# Designing a nanobody against a Roadblock/LAMTOR2 domain

The target is a Roadblock/LAMTOR2 domain-containing protein from Flavobacteriales, possibly one domain of a longer chain.

Target sequence: MVDLNILVAETGADSGLIFSIDGILIESYNLEYDGNVAAMIGMILKMSLELSEDLNKGDLKQLMIKNCDGIVVANKDHNDNCIALLSKDLSKMGLLLRKMDTIFNN

Starting nanobody: QVQLQESGGGLVQAGGSLRLSCAASGITISGNLLAWYRQTPGKQRERIAIINPESYTLYVDSVKGRFTISRDDAKNTMYLQMNSLIPEDTAVYYCNLRYKEGAPTEDFWGRGTQVTVSS

Structure prediction before any mutation:
Amino acid sequence: MVDLNILVAETGADSGLIFSIDGILIESYNLEYDGNVAAMIGMILKMSLELSEDLNKGDLKQLMIKNCDGIVVANKDHNDNCIALLSKDLSKMGLLLRKMDTIFNN
Amino acid sequence: QVQLQESGGGLVQAGGSLRLSCAASGITISGNLLAWYRQTPGKQRERIAIINPESYTLYVDSVKGRFTISRDDAKNTMYLQMNSLIPEDTAVYYCNLRYKEGAPTEDFWGRGTQVTVSS
């Protein structure tokens, strides 16, 4: 199980959280309203999972939200355990996507 | 002075059970994230179980269904019930309290307790 402090340090993310897809917060790093954020990302992941299944694209692995001034990357595993990383620095998008993909594929 | 003290480790035969305890002093566990880590010689310390302030838990696959983390905030103590032990569970087990005030968060560690599972 990944250590959230180490993950944030290695990626240079501003914030992170570990949560269940049902929106239950387990751990957060440097994040205000962390319970609400877990609930909102959980709902987005559930809707994304339903869409992926309806389109026959298989199980959901990764979601990215790219905004004008920030990015959210969220991944889930087979047990619906989720990690999300948040950054105000869009230049870190590639690192965040790759590191999260590596953690959840190994 | 913040102190975490593990107890309950020892030698056990494969298929057996142990219950680890971690008593905290100098800090309340209430409101804080608690975890058990384990380490074998030559390997990095691995976080195997987490319990948050609301008692939601998360486990690595290798212990899920066999180990149960719990907390008793009134006694300032957390536990790890370890069932169906196998030789691969042999390690030093550490309790951890992650204090969430600010960034970066602050970690407090116990000294560790040896668990040895014989075949």
């Amino acid at each position: 199980m990944v250590d959230l402090n180490i993950l944030v340090a290695e990626t240079g993310a501003d914030s992170g959280l570990i949560f269940s897809i049902d929106g239950i917060l387990i751990e957060s790093y440097n994040l205000e309203y962390d319970g609400n954020v877990a609930a909102m990302i959980g709902m987005i992941l559930k809707m994304s999972l339903e869409l992926s299944e309806d389109l026959n694209k298989g199980d959901l692995k990764q979601l990215m939200i790219k905004n004008c001034d920030g990015i959210v990357v969220a991944n889930k595993d087979h047990n619906d355990n989720c990690i999300a990383l948040l950054s105000k620095d869009l230049s870190k998008m590639g690192l965040l996507l790759r590191k999260m993909d590596t953690i959840f594929n190994n | 002075q913040v102190q975490l003290q593990e107890s309950g480790g020892g030698l056990v035969q494969a298929g057996g059970s142990l219950r680890l305890s971690c008593a905290a002093s100098g800090i309340t566990i209430s409101g804080n994230l608690l975890a058990w880590y384990r380490q074998t010689p030559g390997k990095q310390r691995e976080r195997i179980a987490i319990i948050n302030p609301e008692s939601y838990t998360l486990y690595v696959d290798s212990v899920k269904g066999r180990f149960t983390i719990s907390r008793d905030d009134a006694k300032n103590t957390m536990y790890l019930q370890m069932n169906s032990l196998i030789p691969e569970d042999t390690a030093v087990y550490y309790c951890n309290l992650r204090y969430k005030e600010g960034a970066p968060t602050e970690d407090f560690w116990g000294r560790g307790t040896q668990v040895t599972v014989s075949s």

The site spans the target's N-terminus (M1 to N5), the stretch from I24 to N30, and nearby residues including D34, N79 and N81. Numbering is sequential along each chain, without an antibody scheme. All structures and binding outcomes here come from computation, not measurement.

Each mutant is compared with the parent, the best nanobody so far.

## Mutant 1

What does L to M at position 33, in CDR1, do?

Result: It is predicted to be deleterious. Both side chains rest against the target's E27, so contacts do not explain the loss. Methionine's greater flexibility may carry a cost.

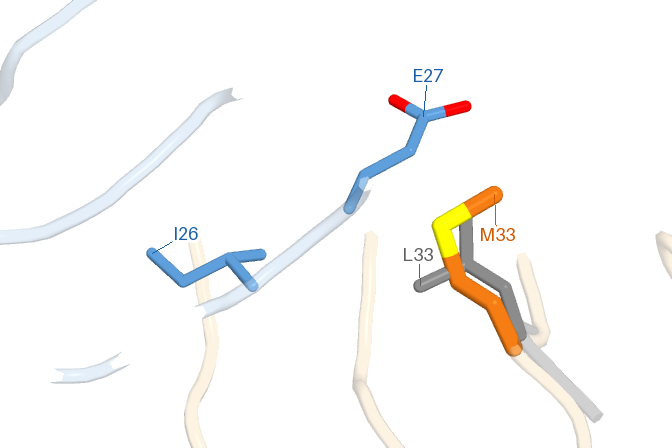
L to M at position 33 beside target I26 and E27, with the old side chain gray, the new one orange and the target blue. Here and below, any dashes link polar atoms that lie close in one sampled model; the text follows the consensus of the predictions, so the two can differ.

## Mutant 2

What follows from N to I at position 52 (CDR2) with A to H at position 103 (CDR3)?

Result: Predicted affinity decreases sharply, and no reliable complex emerges. In the parent, N52 hydrogen-bonds to the backbone of target L25 and touches I26, while A103 meets target N30. Isoleucine's side chain cannot make that bond, though either mutation could be responsible.

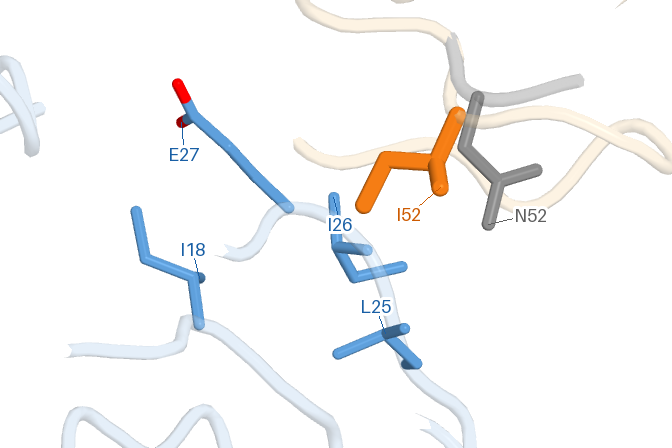
N to I at position 52, overlaid on the parent's pose near target L25 and I26.

## Mutant 3

How do Y to R at position 59 (CDR2), A to I at position 103 and D to V at position 107 (CDR3) fare?

Result: The mutant is predicted to bind far more weakly, and its placement is uncertain. The parent's Y59 and D107 only graze target M1 and N5, respectively. Altered charge or extra bulk beside target N30 might be the cause.

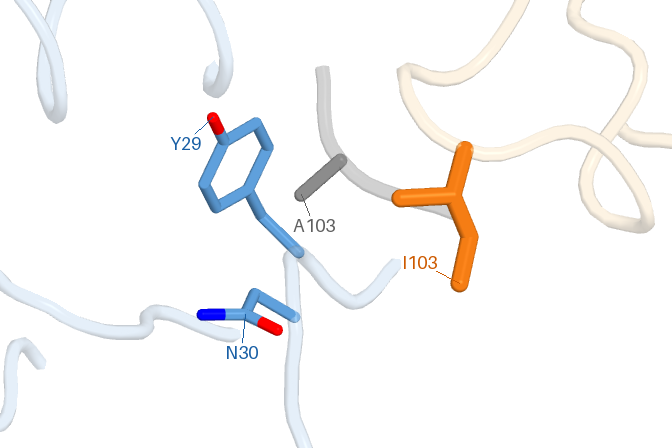
A to I at position 103, overlaid on the parent's pose near target Y29 and N30.

## Mutant 4

What about T to N at position 57, in CDR2?

Result: This is predicted to be strongly deleterious, leaving no dependable pose. T57 has no lasting target contact, so any effect is probably indirect, perhaps through CDR2's shape.

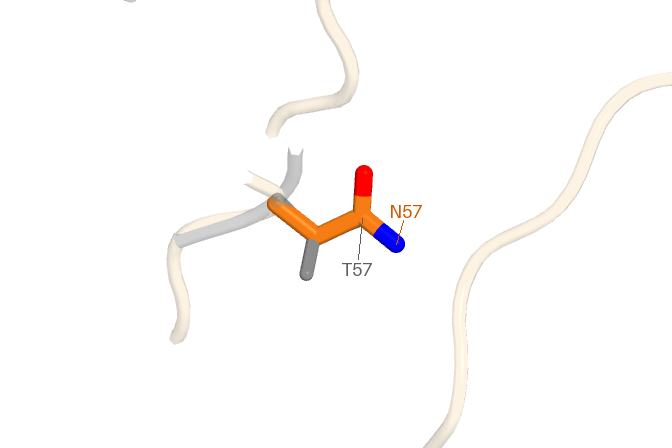
T to N at position 57, overlaid on the parent's pose, with no target residue close enough to draw.

## Mutant 5

What comes of N to W at position 52, Y to E at position 59 and P to W at position 104 (CDR3)?

Result: Predicted affinity decreases greatly, with no convincing docking. Tryptophan may be too large where N52 meets target L25. The other two positions only brush target M1 and Y29 in the parent, but could also contribute.

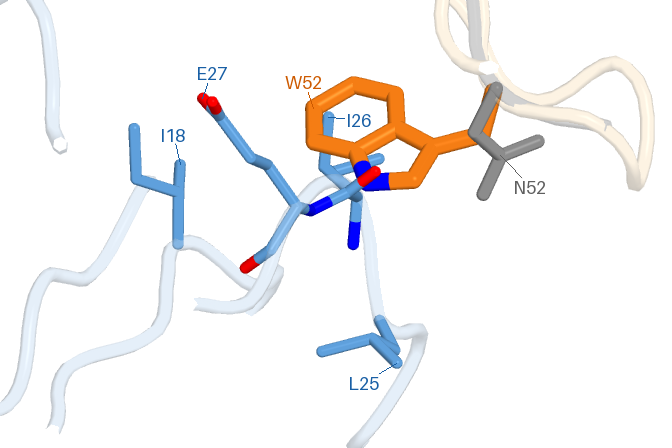
N to W at position 52, overlaid on the parent's pose near target L25 and I26.

## Mutant 6

What is the effect of L to I at position 33, I to M at position 50 (CDR2) and N to S at position 52?

Result: The set is predicted to be highly deleterious, and the pose is unresolved. These conservative mutations reshape neighboring contacts: binder L33 with target E27, I50 with M1 and I26, and N52 with L25. The patch may need a precise fit.

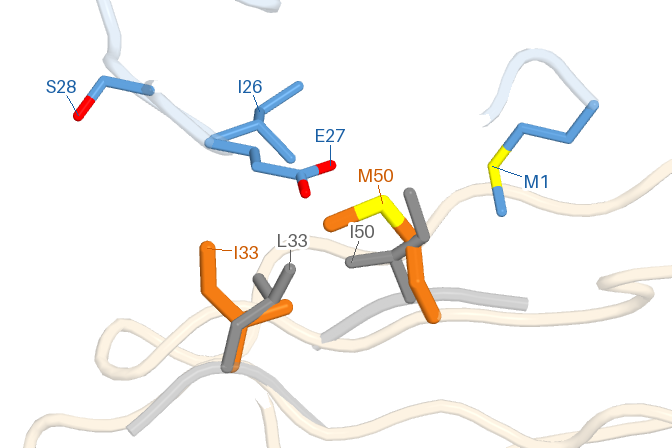
I to M at position 50 and L to I at position 33, near target M1, I26 and E27.

## Mutant 7

What does P to K at position 104 do?

Result: It is predicted to be beneficial, and this mutant becomes the parent. Proline skims target Y29, lysine has no persistent contact, and binder I50 loses target I26. The contacts leave the gain unexplained, though a positive charge may suit this acidic target.

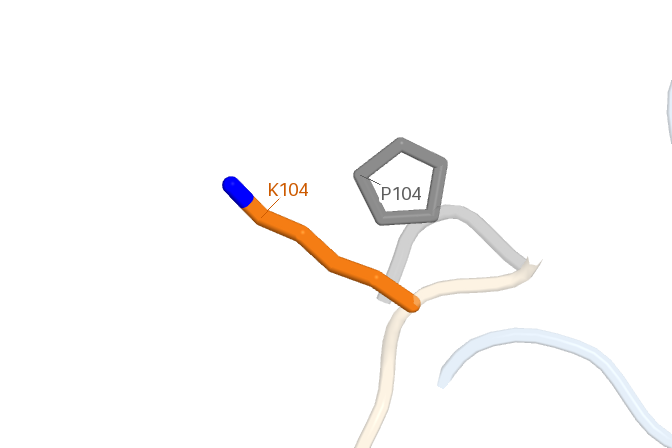
P to K at position 104, with the old binder overlaid on the new pose and no target residue close enough to draw.

## Mutant 8

How does L to V at position 33 fare?

Result: Predicted affinity decreases. Leucine lies against target E27, whereas the shorter valine only grazes I26 and E27. Binder I50 regains target I26, apparently without compensating in this parent.

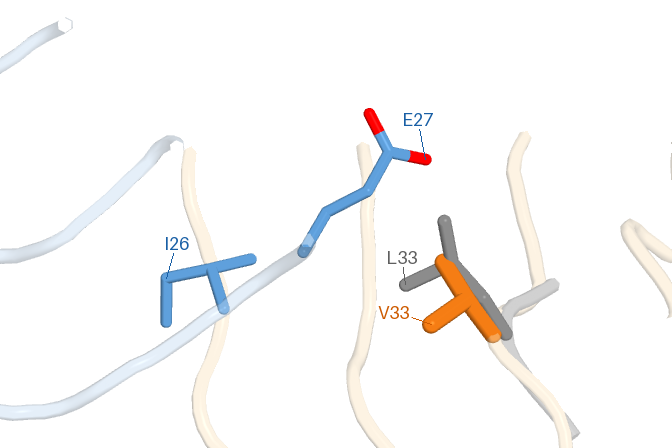
L to V at position 33 beside target I26 and E27.

## Mutant 9

What happens with N to Y at position 52?

Result: The mutant is predicted to bind much more weakly and has no trustworthy pose. This mutation isolates position 52, suggesting that asparagine's compact amide, bonded to the backbone of target L25, is hard to replace.

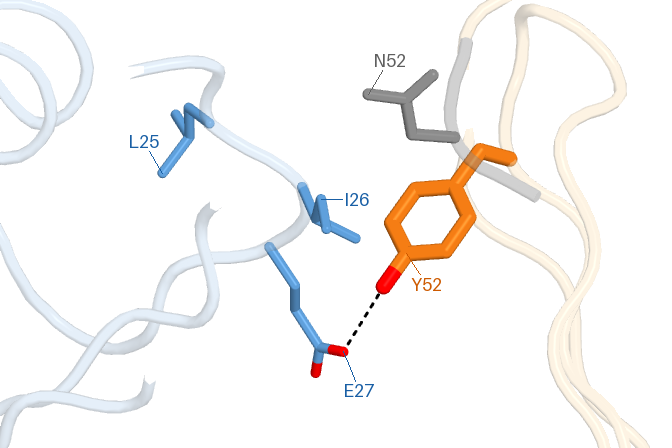
N to Y at position 52 near target L25, I26 and E27.

## Mutant 10

What about L to V at position 33 with G to R at position 102 (CDR3)?

Result: The pair is predicted to be deleterious. V33 keeps contact with target E27, and R102 forms a salt bridge to target E32 where glycine had no stable contact. Binder I50 gains target I26 and E27, but binder D61 loses its hydrogen bond to N79. The added bridge does not rescue the valine mutant.

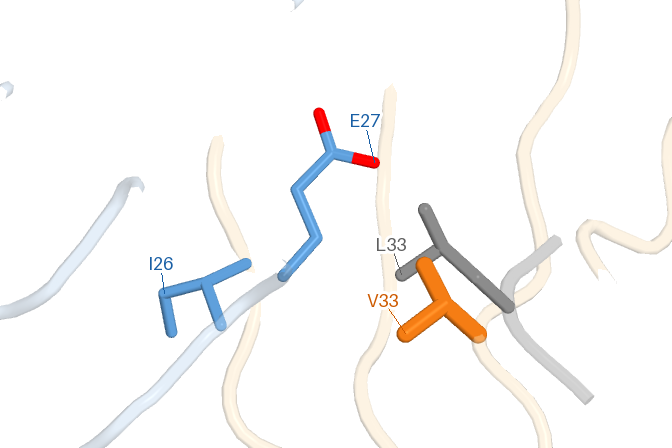
L to V at position 33 beside target I26 and E27.

## Mutant 11

What follows from L to Y at position 33, R to Y at position 98 (CDR3) and D to Q at position 107?

Result: Predicted affinity decreases steeply, and no credible complex forms. The parent's R98 makes salt bridges to target D3 and E27, which neutral tyrosine cannot. That is a plausible cause, as is crowding at position 33.

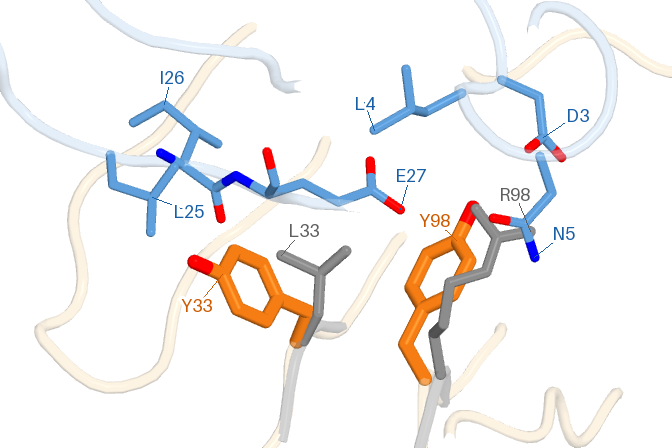
L to Y at position 33 and R to Y at position 98, overlaid on the parent's pose near target D3, N5 and E27.

## Mutant 12

How do S to R at position 30 (CDR1), A to G at position 103 and T to Y at position 105 (CDR3) fare?

Result: They are predicted to be strongly deleterious. Position 30 stays clear of the target, and position 103 loses target N30. Y105 trades threonine's hydrogen bond to target N5 for packing on N5, S28 and Y29 and bonds to the latter two's backbone. More contacts need not mean a better fit.

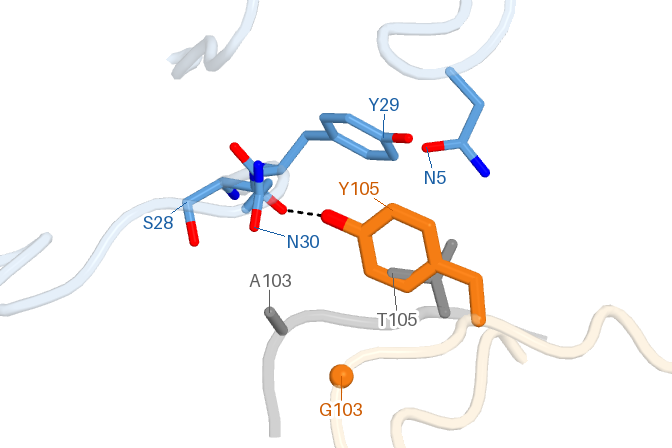
T to Y at position 105 and A to G at position 103, near target N5, S28, Y29 and N30.

## Mutant 13

What comes of K to P at position 104 with T to G at position 105?

Result: This mutant is predicted to bind more tightly and becomes the parent. The restored proline now nestles against target Y29 and N30, and G105 bonds to target N5 through its backbone. Binder L58 and D61 lose target N81 and N79, respectively. Only G105 differs from the start, so it accounts for the net gain, perhaps by letting the loop settle closer.

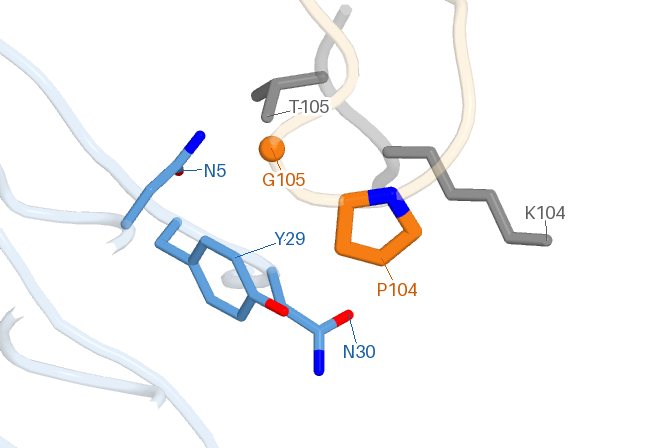
T to G at position 105 and K to P at position 104, near target N5, Y29 and N30.

## Mutant 14

What do L to K at position 58 (CDR2), G to Y at position 105 and D to E at position 107 do?

Result: Predicted affinity decreases markedly. Position 58 shifts from target M1 to I26, putting a charge near hydrophobic surface. Y105 touches target N5 and Y29 without glycine's hydrogen bond, while E107 remains peripheral. Binder R47 also loses a backbone bond to target M1, and P104 loses N30. No single cause can be assigned.

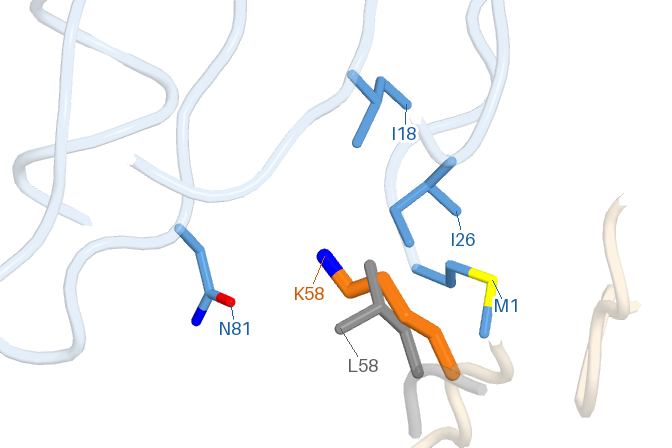
L to K at position 58 near target M1, I26 and N81.

## Mutant 15

What about G to L at position 105?

Result: The mutant is predicted to bind more weakly. Leucine keeps the backbone bond to target N5 and adds packing on E27 and Y29. Despite some gains elsewhere, binder Y37 loses its hydrogen bond to target D3, R98 its contact with N5, and K100 its salt bridge to D34. Bulk here may displace CDR3.

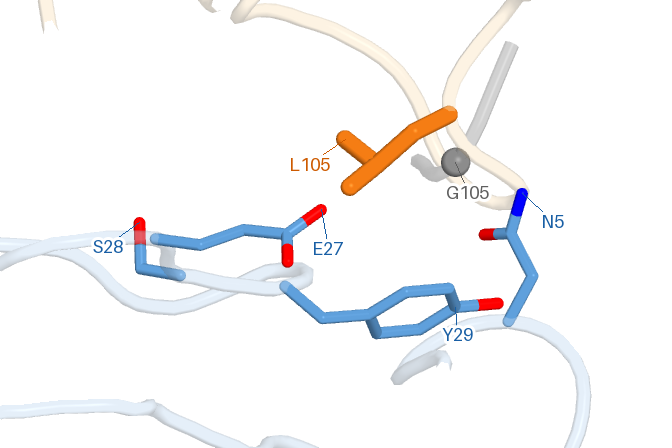
G to L at position 105 near target N5, E27 and Y29.

## Mutant 16

What follows from L to P at position 33, I to V at position 50 and P to I at position 104?

Result: These are predicted to be severely deleterious, with no settled pose. All three positions pack on the target in the parent. Proline may distort the backbone near target E27, and valine offers less surface to M1 and I26.

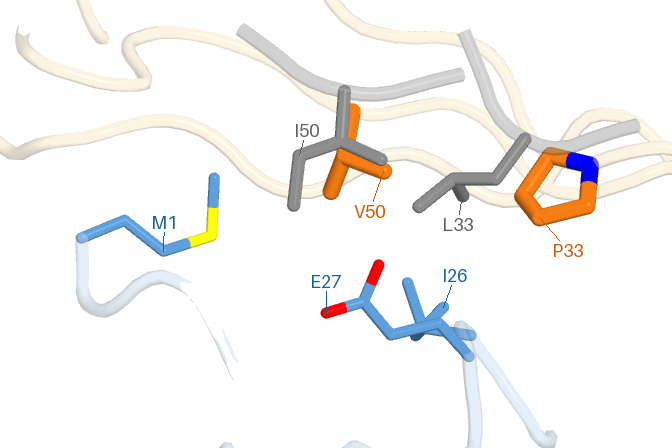
I to V at position 50 and L to P at position 33, near target M1, I26 and E27.

## Mutant 17

How does Y to M at position 59 fare with A to T at position 103?

Result: Predicted affinity decreases. Position 59 still only brushes target M1. T103 reaches target Y29 and N30, where this parent's alanine has no steady contact, but binder P104 loses N30 and K100 loses D34. Threonine may be crowding the loop.

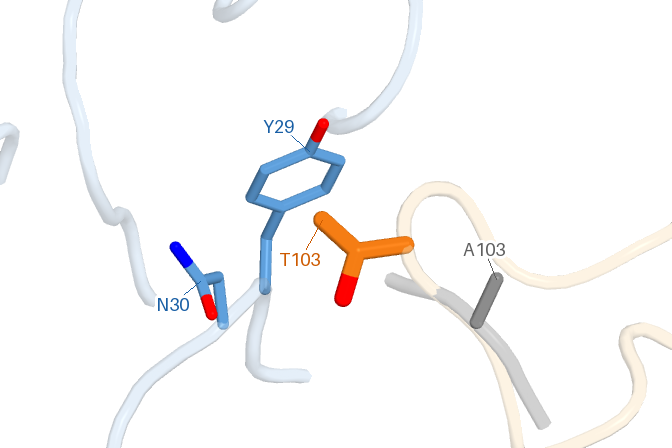
A to T at position 103 beside target Y29 and N30.

## Mutant 18

What is the effect of Y to W at position 56 (CDR2), P to F at position 104 and D to N at position 107?

Result: The mutant is predicted to bind far more weakly, without a reliable pose. Larger rings may fit poorly where binder Y56 meets target I24 and P104 meets Y29 and N30, but the mutations are not separated.

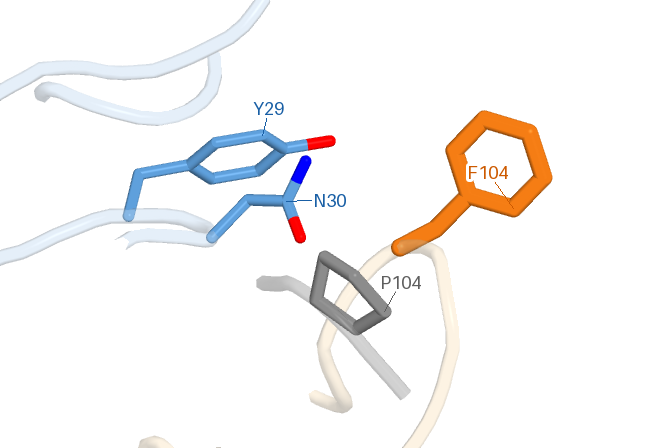
P to F at position 104, overlaid on the parent's pose near target Y29 and N30.

## Mutant 19

What comes of L to V at position 33, T to A at position 57 and Y to M at position 59?

Result: Predicted affinity increases, and all three mutations are kept. V33 still meets target E27, A57 stays off the target, and M59 grazes M1. Nearby, binder I50 gains target E27, Y56 gains I26, and L58 gains N81 while losing M1. CDR2 may be seating better. V33 and M59 both appear in weaker mutants and A57 is never tested alone, so the credit belongs to the combination.

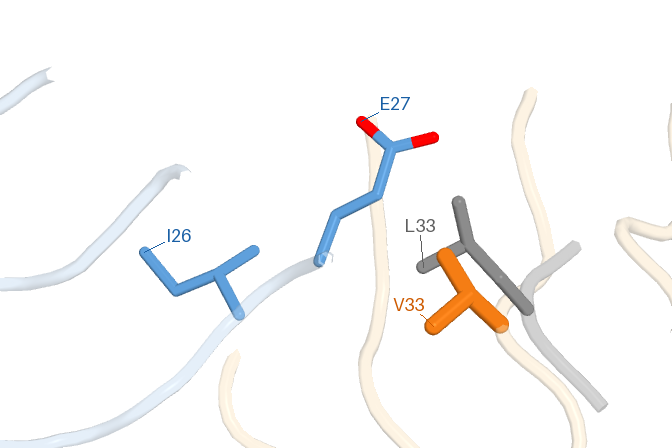
L to V at position 33 beside target I26 and E27.

## What this target wants

Mutant 19 is the best overall, with a confidently modelled interface and much higher predicted affinity than the start. It carries V33, A57, M59 and G105.

Final nanobody: QVQLQESGGGLVQAGGSLRLSCAASGITISGNVLAWYRQTPGKQRERIAIINPESYALMVDSVKGRFTISRDDAKNTMYLQMNSLIPEDTAVYYCNLRYKEGAPGEDFWGRGTQVTVSS

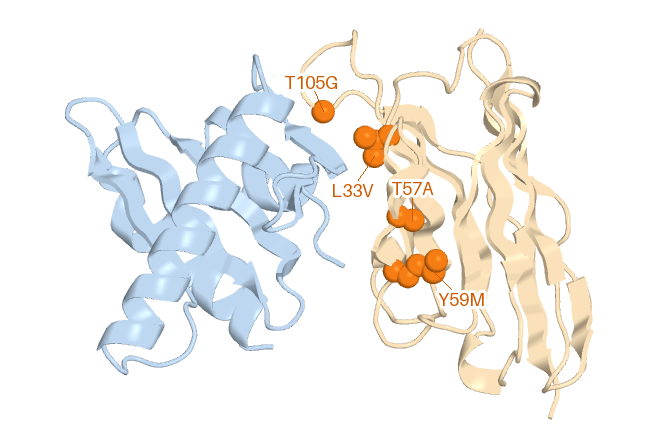
The final complex, with the target pale blue, the binder pale orange and side chains that differ from the start as orange spheres.

The predictions favor a binder with hydrophobic I50, Y56, L58 and V60 covering target M1, I24 and I26, and a modest aliphatic residue at position 33 against target E27. The small, polar N52 bonds to the backbone of target L25, and every mutant replacing it fares badly.

The target's acids are met by positive side chains: binder R47 pairs with E27, R98 with D3 and E27, and K100 with D34. Binder Y37 adds a hydrogen bond to target D3, and R47 also holds the target's N-terminal backbone. In CDR3, the predictions favor P104 against target Y29 and N30, followed by glycine bonding to N5.

They argue against bulk at binder positions 52 and 105, asparagine at position 57, and new contacts gained at the expense of existing salt bridges.